# An antibody against a methionine-rich face of pseudoazurin

A surface rich in methionine is awkward to recognize. Its flexible, greasy side chains offer plenty to bury but little direction, so a binder must combine nonpolar fit with hydrogen bonds to the polar groups nearby. Such a site on pseudoazurin from Gammaproteobacteria was the target here.

Target sequence: MKKLAYTLLFTFFTLSTLAEEHVVKMLNAGKEGMMVFEPAVLSIKKGDTVKFVATDVSHNSSSVEGMIPEGADPWVGALSQDIEVTLTKEGVYVYQCTPHNMMAMVGVIKVESSSNLTQVKQRAESYKKTFLMNQERLDNYLSTI

Starting antibody Fv: VH: DVQLQESGPGLVKPSQSLSLTCTVTGYSISSDSVQNWIRQFPGNKLEWMGYIKSSGSTNYNPSLKSRISITRDTSKNQFFLQLNSVTTEDTATYYCAILIDFLMYWGQGTLVTVSA VL: DIVLTQSPTIMSVSPGEKVTLTCSASSSVDQFFLYWYQQKPGSSPKVWIYSASNLESGVPARFSGSGSGTSYSLTISSMEAEDAASYFCLQIGLEAWTFGGGTKLELK

Here is the predicted structure of the unmutated complex.
């Protein structure tokens, strides 16, 4: 009697989906040039985790104010330290290495949809005025999603 | 090789405008870069005057903001300095410089004397 | 406004001595946009060290740069006659770019 009930319960529990962890390296140099996150553009599902790895020192990952989905939690990483963020709100997230903002050390995460992309592109027009190097980098990243 | 050449009058009268041209060869000023004017006074003090980015956006030293204009002509690969209402205190060697990545390339400099 | 302070203004050093030049910032600067320039009389300033610690091509290995935040230094392990020059630091910032006042390095 109990053995058959446990078999049905066990089969039912095998249908759960697993959240994924995605690795983003913080680098002095990579495929896109100097001062990069790799991958620089990442698409993930709601509830996935992104781990920013301090592969090179003197970098952090911090979300950019006004360039994340409404109601999403911002993050501010410490210099030269790994940080993990779990993203539960759908939309486009732009983040930066704070000390290297003038070099356009930025990245883009899309969580399932790009519903706020128009708002992000509008804010990007003023945000990218802070770039001295790689002045087109953020526009190029945003064009891919 | 990136090369910069300053040109313009070496003598300007007080209350007039100082106008200089920087001609760039070996790199397009419409490519990712920052075009600067820097001056060095008698006594060797260096002062950043301002820049124009490859995007066309400008930024000026606050001490000069009311008198300075930096513009460009991308078809000639040139950028320009205008400094209005000069006095003898504006006598300096004027350099143009371009930032590409982490490297700054300087012109040879041109002495501008403000004197009657 | 970030102020860069270089001291001393003049330094006299014997051949073979170790030299340390300092550049102090009034608030934290981006070490990747901290530069050292060498200038000899009659010449334009030349990039000597970029991004706080990277030697420009052709700079002798006896030179080094270090620092972060508000404190930066240029070191010569053993003074040579050709090293006599003025040395300036530069920071590149979002609002303004600023130079230090310079240190004139003389051979004693």
């Amino acid at each position: 009697m109990k053995k058959l009930a446990y078999t049905l319960l066990f089969t039912f529990f095998t249908l759960s989906t697993l959240a994924e962890e995605h690795v983003v390296k913080m680098l002095n140099a990579g495929k896109e040039g100097m001062m990069v996150f790799e991958p620089a553009v990442l698409s993930i599902k709601k509830g996935d985790t992104v781990k920013f790895v301090a592969t090179d020192v003197s970098h952090n990952s911090s979300s950019v104010e006004g360039m994340i989905p409404e109601g999403a939690d911002p993050w501010v990483g410490a210099l030269s330290q790994d940080i993990e963020v779990t993203l539960t709100k759908e939309g486009v997230y732009v983040y930066q290495c704070t000390p290297h903002n003038m070099m356009a050390m930025v990245g883009v995460i899309k969580v399932e949809s790009s519903s706020n992309l128009t708002q992000v592109k509008q804010r990007a027009e003023s945000y990218k005025k802070t770039f001295l190097m790689n002045q087109e980098r953020l526009d190029n990243y945003l064009s891919t999603i | 090789d990136v090369q910069l050449q300053e040109s313009g009058p070496g003598l300007v009268k007080p209350s007039q405008s100082l106008s200089l041209t920087c001609t760039v060869t070996g790199y397009s000023i419409s490519s990712d870069s920052v075009q600067n004017w820097i001056r060095q006074f008698p006594g060797n003090k260096l002062e950043w005057m301002g820049y124009i980015k490859s995007s066309g956006s400008t930024n000026y030293n606050p001490s000069l903001k009311s008198r300075i204009s930096i513009t460009r002509d991308t078809s000639k690969n040139q950028f320009f300095l205008q400094l209005n209402s000069v006095t003898t205190e504006d006598t300096a060697t004027y350099y143009c410089a371009i930032l590409i990545d982490f490297l700054m390339y300087w012109g040879q400099g041109t002495l501008v004397t403000v004197s009657a | 406004d970030i102020v860069l302070t270089q001291s001393p203004t003049i330094m006299s050093v014997s051949p073979g001595e170790k030299v340390t030049l300092t550049c102090s910032a009034s608030s934290s600067v981006d070490q990747f946009f901290l530069y050292w320039y060498q200038q000899k009389p009659g010449s334009s300033p030349k990039v000597w060290i970029y991004s706080a610690s990277n030697l420009e091509s052709g700079v002798p290995a006896r030179f080094s740069g270090s620092g972060s935040g508000t404190s930066y230094s240029l070191t010569i392990s053993s003074m040579e006659a050709e090293d006599a020059a003025s040395y300036f630091c530069l920071q590149i910032g979002l609002e303004a770019w600023t130079f230090g006042g310079g240190t004139k390095l003389e051979l004693k």

Heavy- and light-chain residues carry the prefixes H: and L:, target residues carry none, and numbering is sequential along each chain. All structures and changes in binding were computed, not measured.

Most of the site lay in loops, which supplied Met34, Met35, Pro99, His100, Met102 and Met103, as well as the stretch from Phe131 to Gln135 that followed the helical Lys129 and Thr130. In each round, a script made substitutions in the incumbent, the best design so far.

## CDR-H2 and its light-chain partners

Round 1 combined H:Tyr51→Phe, L:Phe32→Asn and L:Ile92→Arg. For this variant, binding probably deteriorated sharply. H:Tyr51 had rested on Leu132, L:Phe32 had covered Met35, His100 and Met103, and L:Ile92 had grazed Met102 and Leu132. The variant could not be placed reliably, but an amide and a charge were plausibly poor partners for so greasy a surface. The starting design remained the incumbent.

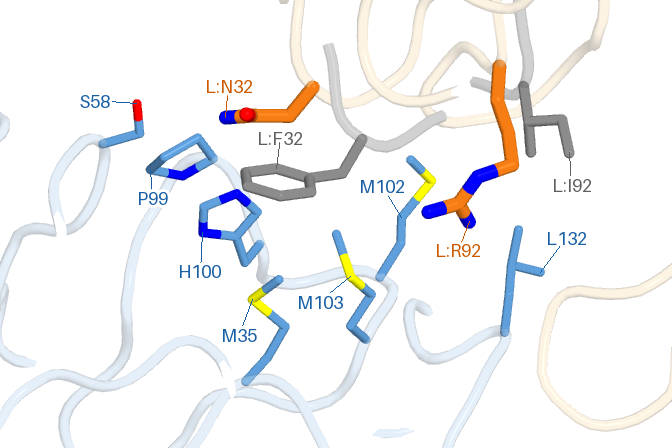
L:Phe32→Asn and L:Ile92→Arg are laid onto the earlier pose near Met35, His100, Met102 and Leu132, with old side chains gray, new ones orange and target residues blue. Throughout, dashed lines are the polar contacts of just the one model drawn; a bond that most other predictions lack is treated as absent in the text.

Round 2 introduced H:Lys53→Trp, H:Ser55→Thr, L:Asp30→His and L:Gly93→Phe. It would seem that these left affinity far lower, and they were dropped. H:Lys53 had hydrogen-bonded to the backbone of Lys129 and Phe131, H:Ser55 had bonded to Gln135 through its own backbone, and the light-chain pair had only skirted the target. No dependable pose emerged. Every replacement was larger, so crowding was a possible cause.

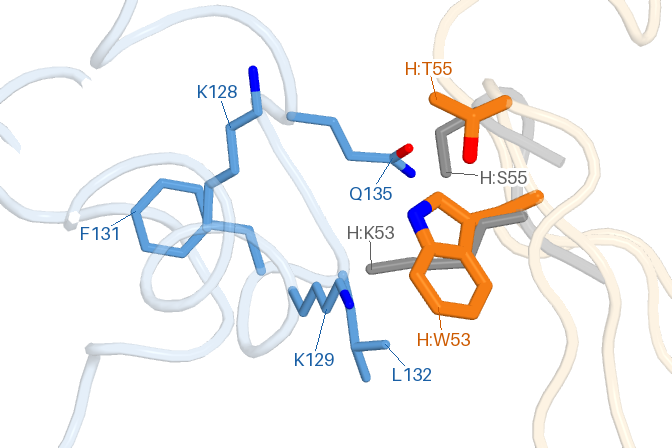
H:Lys53→Trp and H:Ser55→Thr are overlaid on the earlier pose beside Lys129, Phe131 and Gln135.

## CDR-H3, CDR-L1 and the methionine cluster

Round 3 paired H:Tyr51→Asp with H:Asp101→Ile. The modelled complex appeared less stable than the incumbent, which stayed. H:Ile101 reached Met34 and Met103, where the aspartate had merely brushed Met133, but H:Asp51 gave up the tyrosine's contact with Leu132. The binder shifted, and its hydrogen bonds around Lys129 and Gln135 were lost or rearranged. Losing the ring on Leu132 may have outweighed the new packing.

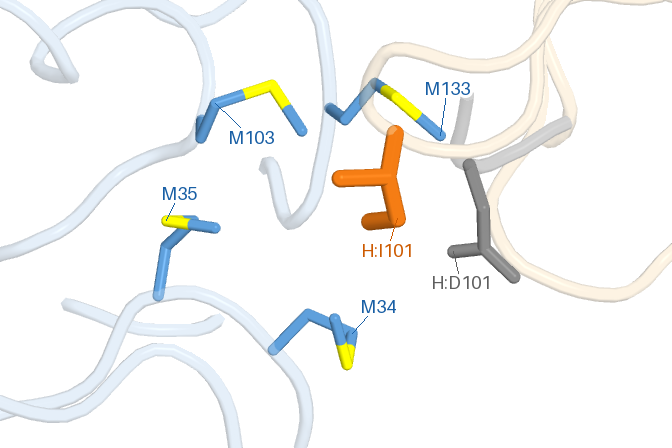
H:Asp101→Ile is shown with Met34, Met35, Met103 and Met133.

Round 4 made H:Phe102→Leu and L:Asp30→Asn. These left the antibody a stronger predicted binder, and it became the incumbent. Leucine kept Met103 but let go of Met34 and Met133. L:Asn30 hydrogen-bonded to the Pro99 backbone, which the aspartate had only approached, and L:Phe32 traded Met35 for Ser58 and Pro99. An amide can donate to a backbone carbonyl whereas a carboxylate cannot, making asparagine the likelier, though unproven, source of the gain.

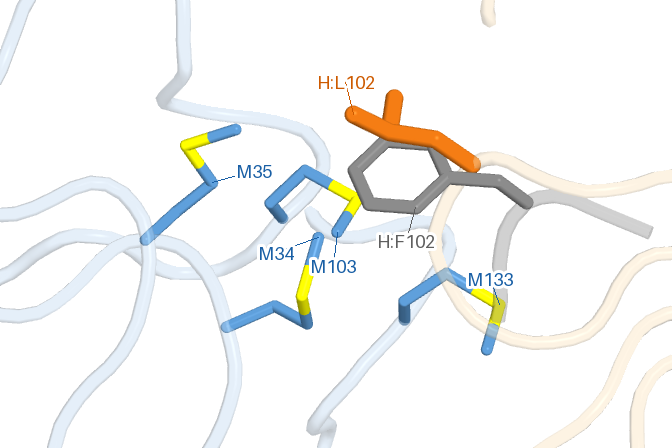
H:Phe102→Leu is shown among Met34, Met35, Met103 and Met133.

Round 5 brought H:Ser33→Gly, H:Ile100→Leu and H:Leu102→Phe. The computed interaction was strengthened, and all three were carried forward. Positions H:33 and H:100 remained on the fringe of Met133, while the restored phenylalanine spread from Met103 across Met34 and Met35. H:Lys53 also regained the Lys129 bond it had lost in round 4, and L:Phe32 reached Leu79. Aromatic rings pair well with methionine sulfur, which may have contributed.

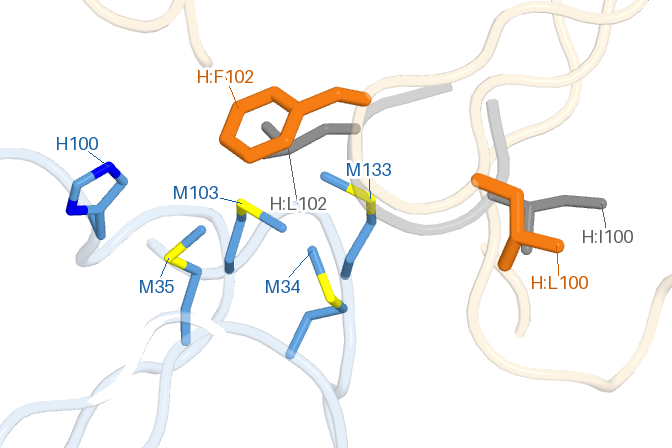
H:Leu102→Phe and H:Ile100→Leu are shown near Met34, Met35, Met103 and Met133.

## CDR-H1 and the surrounding loops

Round 6 tried H:Gln35→Ser, L:Gln31→Glu and L:Asn54→Lys. The variant was predicted to be roughly affinity-preserving, so the incumbent stood. None of these positions touched the target consistently before or after, which probably explained why even new charges made little difference.

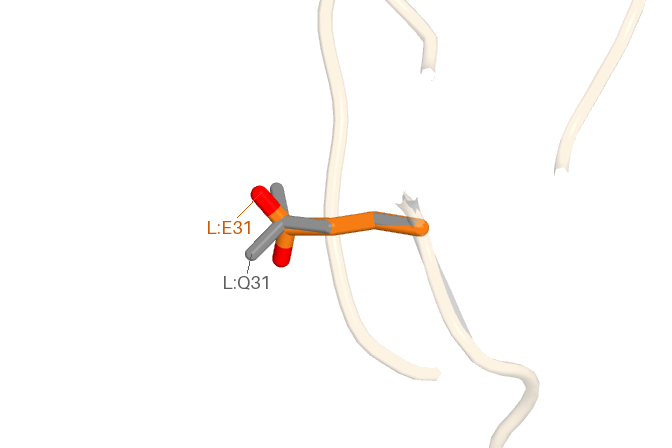
L:Gln31→Glu is shown with no target residue near enough to draw.

Round 7 joined H:Lys53→Thr to L:Asn30→Asp. Binding probably deteriorated greatly, and neither was kept. Threonine bonded to Gln135 and lay against it, but lacked the lysine's contacts with Leu132 and the backbone of Lys129 and Phe131. Aspartate forfeited the Pro99 bond, and L:Phe32 slipped off Leu79 and Pro99. Backbone anchors thus disappeared on both sides of the site, and a new bond from L:Gln31 to Ser58 apparently could not compensate.

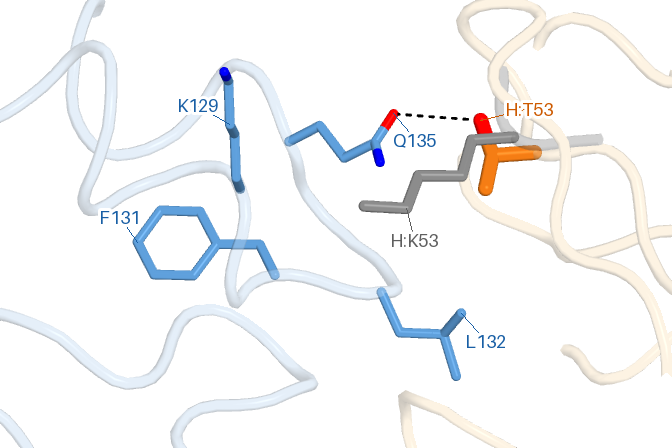
H:Lys53→Thr is shown beside Lys129, Phe131, Leu132 and Gln135.

Round 8 tested H:Asp32→Pro, H:Ser55→Ile and H:Leu99→Glu. These seemed to leave predicted affinity much lower, and the incumbent held. Proline turned a glancing contact into packing and a backbone hydrogen bond with Asn134, while isoleucine replaced the serine's bond to Gln135 with nonpolar contact. Glutamate lay against Met133, as leucine had. The contacts did not explain so large a loss, although stripping water from a carboxylate beside methionine could have been costly.

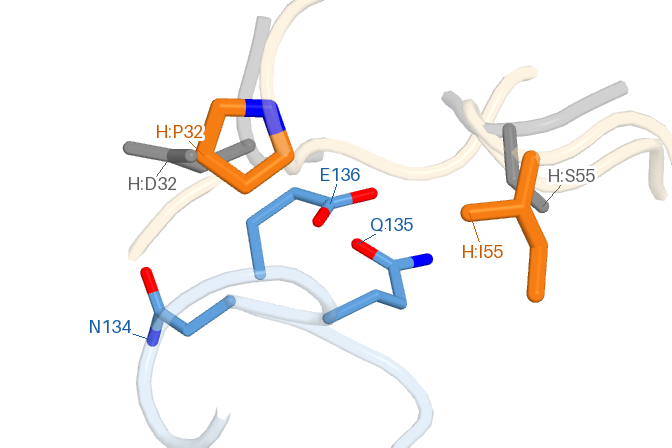
H:Asp32→Pro and H:Ser55→Ile are shown beside Asn134, Gln135 and Glu136.

Round 9 combined H:Gln35→Ser, H:Leu99→Tyr, H:Leu103→Asp and L:Asn54→Lys. The modelled complex appeared more stable than the incumbent and replaced it. Tyrosine kept the leucine's contact with Met133 and added Leu132, against which L:Trp97 also settled, although H:Ser55 lost its Gln135 bond. H:Ser35 and H:Asp103 stayed clear of the target, and L:Lys54 just reached Asn28. Since the H:35 and L:54 substitutions had been part of the neutral round 6, the broader tyrosine was the most plausible contributor, though it was not tested alone.

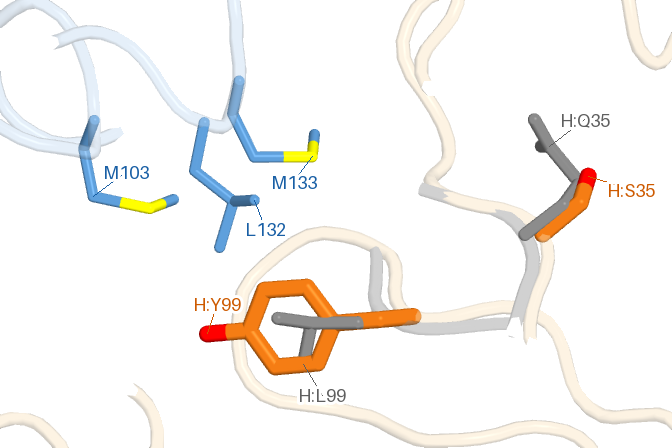
H:Leu99→Tyr and H:Gln35→Ser are shown with Met103, Leu132 and Met133.

## The central aromatic residues and CDR-L3

Round 10 made H:Asp32→Gln, L:Phe33→Val and L:Lys54→Tyr. They left a far weaker predicted binder and were discarded. Glutamine loosened the aspartate's contact with Asn134, and position L:54 stayed marginal at Asn28. Valine still met Met102 and Met103, but presumably covered them less fully than a ring. Elsewhere, H:Lys53 left Leu132, H:Asp101 left Met34 and L:Phe32 left Pro99, suggesting a generally poorer fit.

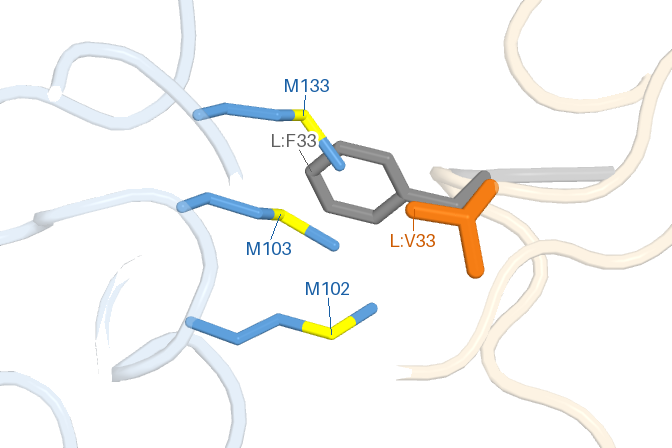
L:Phe33→Val is shown against Met102, Met103 and Met133, with the old binder laid onto the new pose.

Round 11 introduced H:Tyr99→Arg, H:Leu100→Gly and H:Phe102→Lys. The computed interaction was weakened, leaving the incumbent in place. Arginine held Met133 but lost Leu132, lysine held Met34 but lost Met35 and Met103, and H:100 remained peripheral. Long charged side chains can pack through their methylene groups, yet these seemed incomplete substitutes for rings.

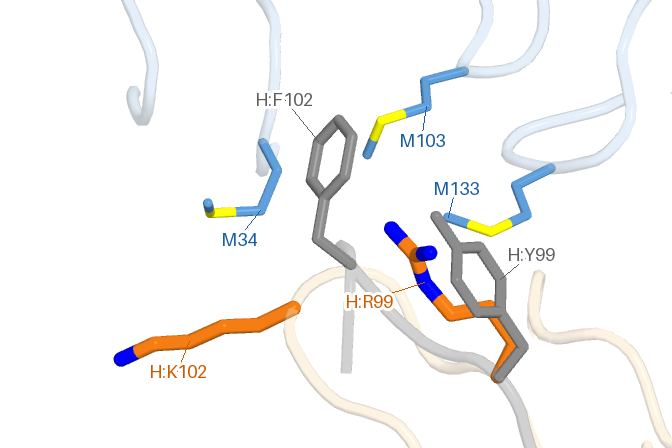
H:Phe102→Lys and H:Tyr99→Arg are shown near Met34, Met103 and Met133.

Round 12 paired H:Asp101→Lys with L:Leu94→Thr. The variant was predicted to be strongly affinity-lowering and was set aside. Lysine touched Met34 just as aspartate had, but threonine no longer reached Thr130, and H:Lys53 came off Leu132. Either the charge reversal or the shortened L:94 side chain could have been responsible.

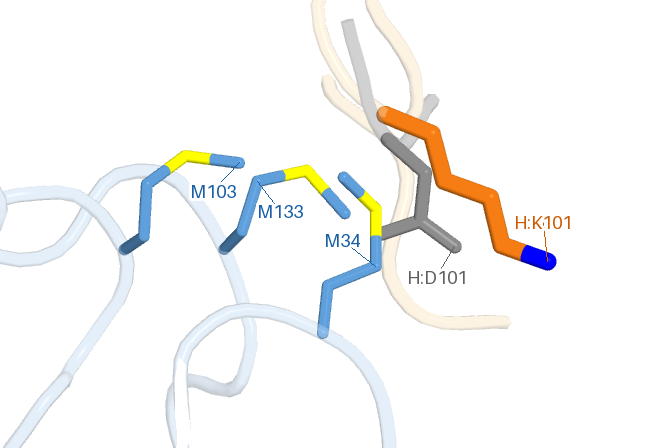
H:Asp101→Lys is shown with Met34, Met103 and Met133.

Round 13 brought H:Gly33→Ala, H:Tyr99→Leu, L:Asn30→Asp and L:Leu94→Lys. Binding probably deteriorated severely, so the incumbent remained. The binder moved, with H:Ala33 now skimming Gln135 instead of Met133 and L:Lys94 lying against Asn101 and Met102 instead of Thr130. H:Leu99 lost Met133 and scarcely met Leu132, while L:Asp30 again lacked the Pro99 bond. Undoing those earlier gains in contact likely mattered, though the shift obscured individual effects.

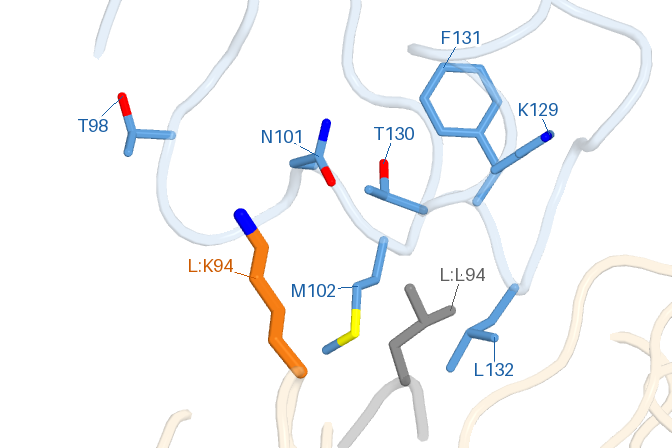
L:Leu94→Lys is shown among Asn101, Met102, Thr130 and Leu132.

## The two flanks of the site

Round 14 tried H:Lys53→Trp, H:Ser55→Gln, H:Tyr99→Met and L:Gly93→Trp. It would seem that they left affinity far lower, and none survived. The lysine's bond to Phe131 and the tyrosine's cover over Leu132 and Met133 were both at stake, whereas H:Ser55 and L:Gly93 had only grazed Gln135 and Met102. As in round 2, bulky rings at H:53 and L:93 coincided with an unresolved binding mode, perhaps for lack of room.

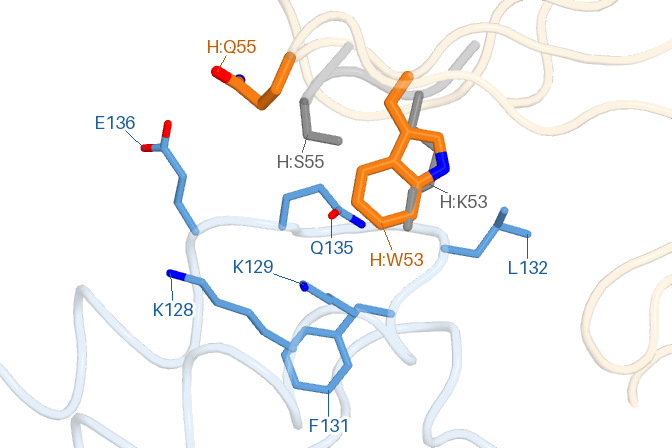
H:Lys53→Trp and H:Ser55→Gln are overlaid on the earlier pose near Lys129, Phe131, Leu132 and Gln135.

Round 15 combined H:Phe102→Glu, L:Phe33→Tyr and L:Leu94→Ser. The modelled complex appeared much less stable than the incumbent, which was retained. Tyrosine gave up Met103 but kept Met102, and it formed hydrogen bonds to Asn101 and the backbone of Pro99 and Met102. Glutamate abandoned Met34 and Met35, and serine lost Thr130. The new bonds apparently could not repay the lost packing and a charge placed against Met103.

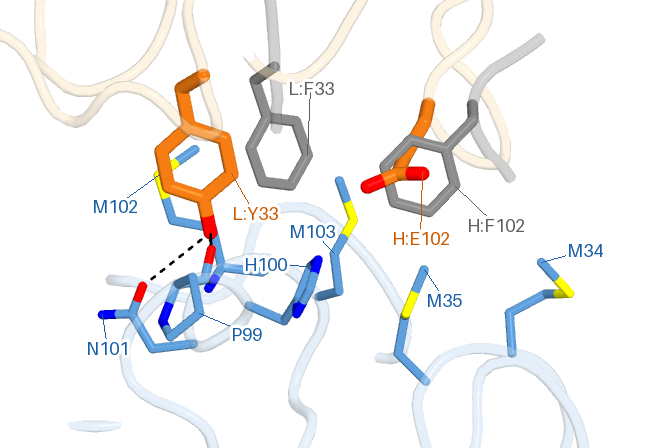
L:Phe33→Tyr and H:Phe102→Glu are shown with Met34, Met35 and the loop from Pro99 to Met103.

Round 16 made H:Asp32→His, H:Val34→Tyr, H:Asp101→Trp and L:Leu94→Asp. They left a much weaker predicted binder and were rejected. The original residues had rested on Asn134, Leu132, Met34 and Thr130, respectively. With no trustworthy pose, the cause stayed uncertain, but large rings may have overfilled places suited to smaller side chains.

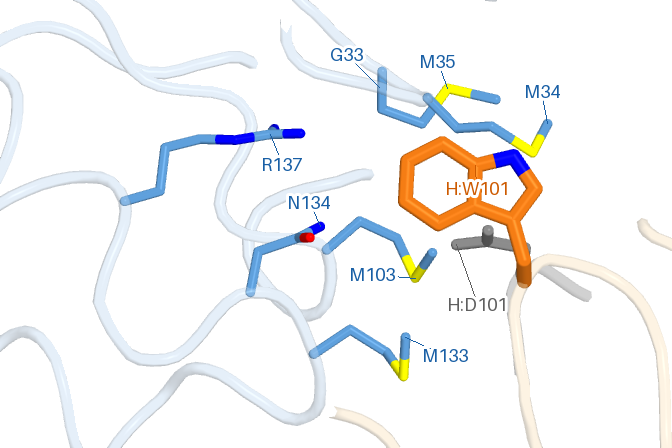
H:Asp101→Trp is overlaid on the earlier pose near Met34, Met35, Met103 and Met133.

Round 17 paired H:Lys53→Asp with L:Phe32→Ser. The computed interaction was weakened, and the incumbent stayed. Like threonine before it, aspartate engaged Gln135 but missed Leu132 and the Phe131 backbone. Serine only brushed Pro99 and His100, where the ring had covered both along with Ser58 and Leu79. Both replacements were probably too short to do their predecessors' work.

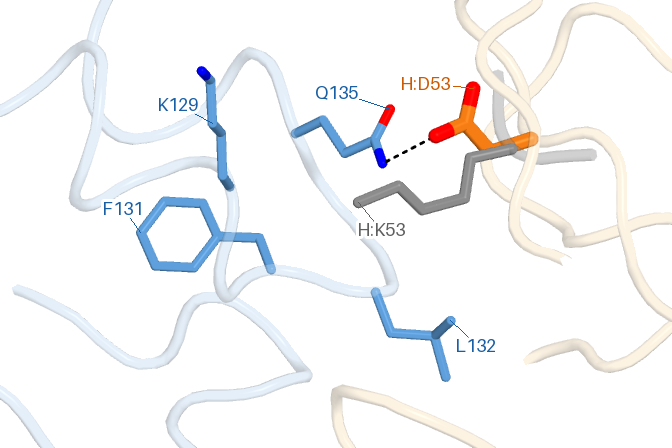
H:Lys53→Asp is shown beside Lys129, Phe131, Leu132 and Gln135.

## What the target wants from a binder

The best design overall came from round 9, with a confidently modelled interface and far better predicted binding than the start. It carried H:Ser33→Gly, H:Gln35→Ser, H:Leu99→Tyr, H:Ile100→Leu, H:Leu103→Asp, L:Asp30→Asn and L:Asn54→Lys.

Final sequence: VH: DVQLQESGPGLVKPSQSLSLTCTVTGYSISSDGVSNWIRQFPGNKLEWMGYIKSSGSTNYNPSLKSRISITRDTSKNQFFLQLNSVTTEDTATYYCAIYLDFDMYWGQGTLVTVSA VL: DIVLTQSPTIMSVSPGEKVTLTCSASSSVNQFFLYWYQQKPGSSPKVWIYSASKLESGVPARFSGSGSGTSYSLTISSMEAEDAASYFCLQIGLEAWTFGGGTKLELK

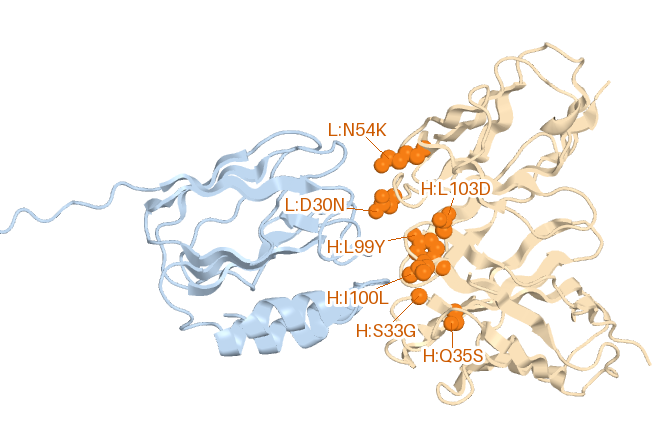
The final complex is shown with the target pale blue, the binder pale orange and side chains that differ from the start as orange spheres.

Because substitutions always came in groups, the preferences at single positions were inferences. The predictions favored aromatic cover over the nonpolar core: H:Phe102 on Met34, Met35 and Met103, L:Phe33 on Met102 and Met103, and H:Tyr99 on Leu132 and Met133. L:Phe32 extended that cover to Pro99 and His100, while H:Val34, H:Tyr51 and L:Trp97 surrounded Leu132.

At the edges, the predictions favored donors able to reach the target's backbone, namely the neutral amide of L:Asn30 at Pro99 and the long H:Lys53 at Phe131. They also favored keeping L:Leu94 against Thr130 and the compact H:Asp32 and H:Asp101 against Asn134 and Met34. They disfavored charged or small replacements for the central rings, polar residues at L:94, aspartate at L:30, and added bulk at H:53 and L:93.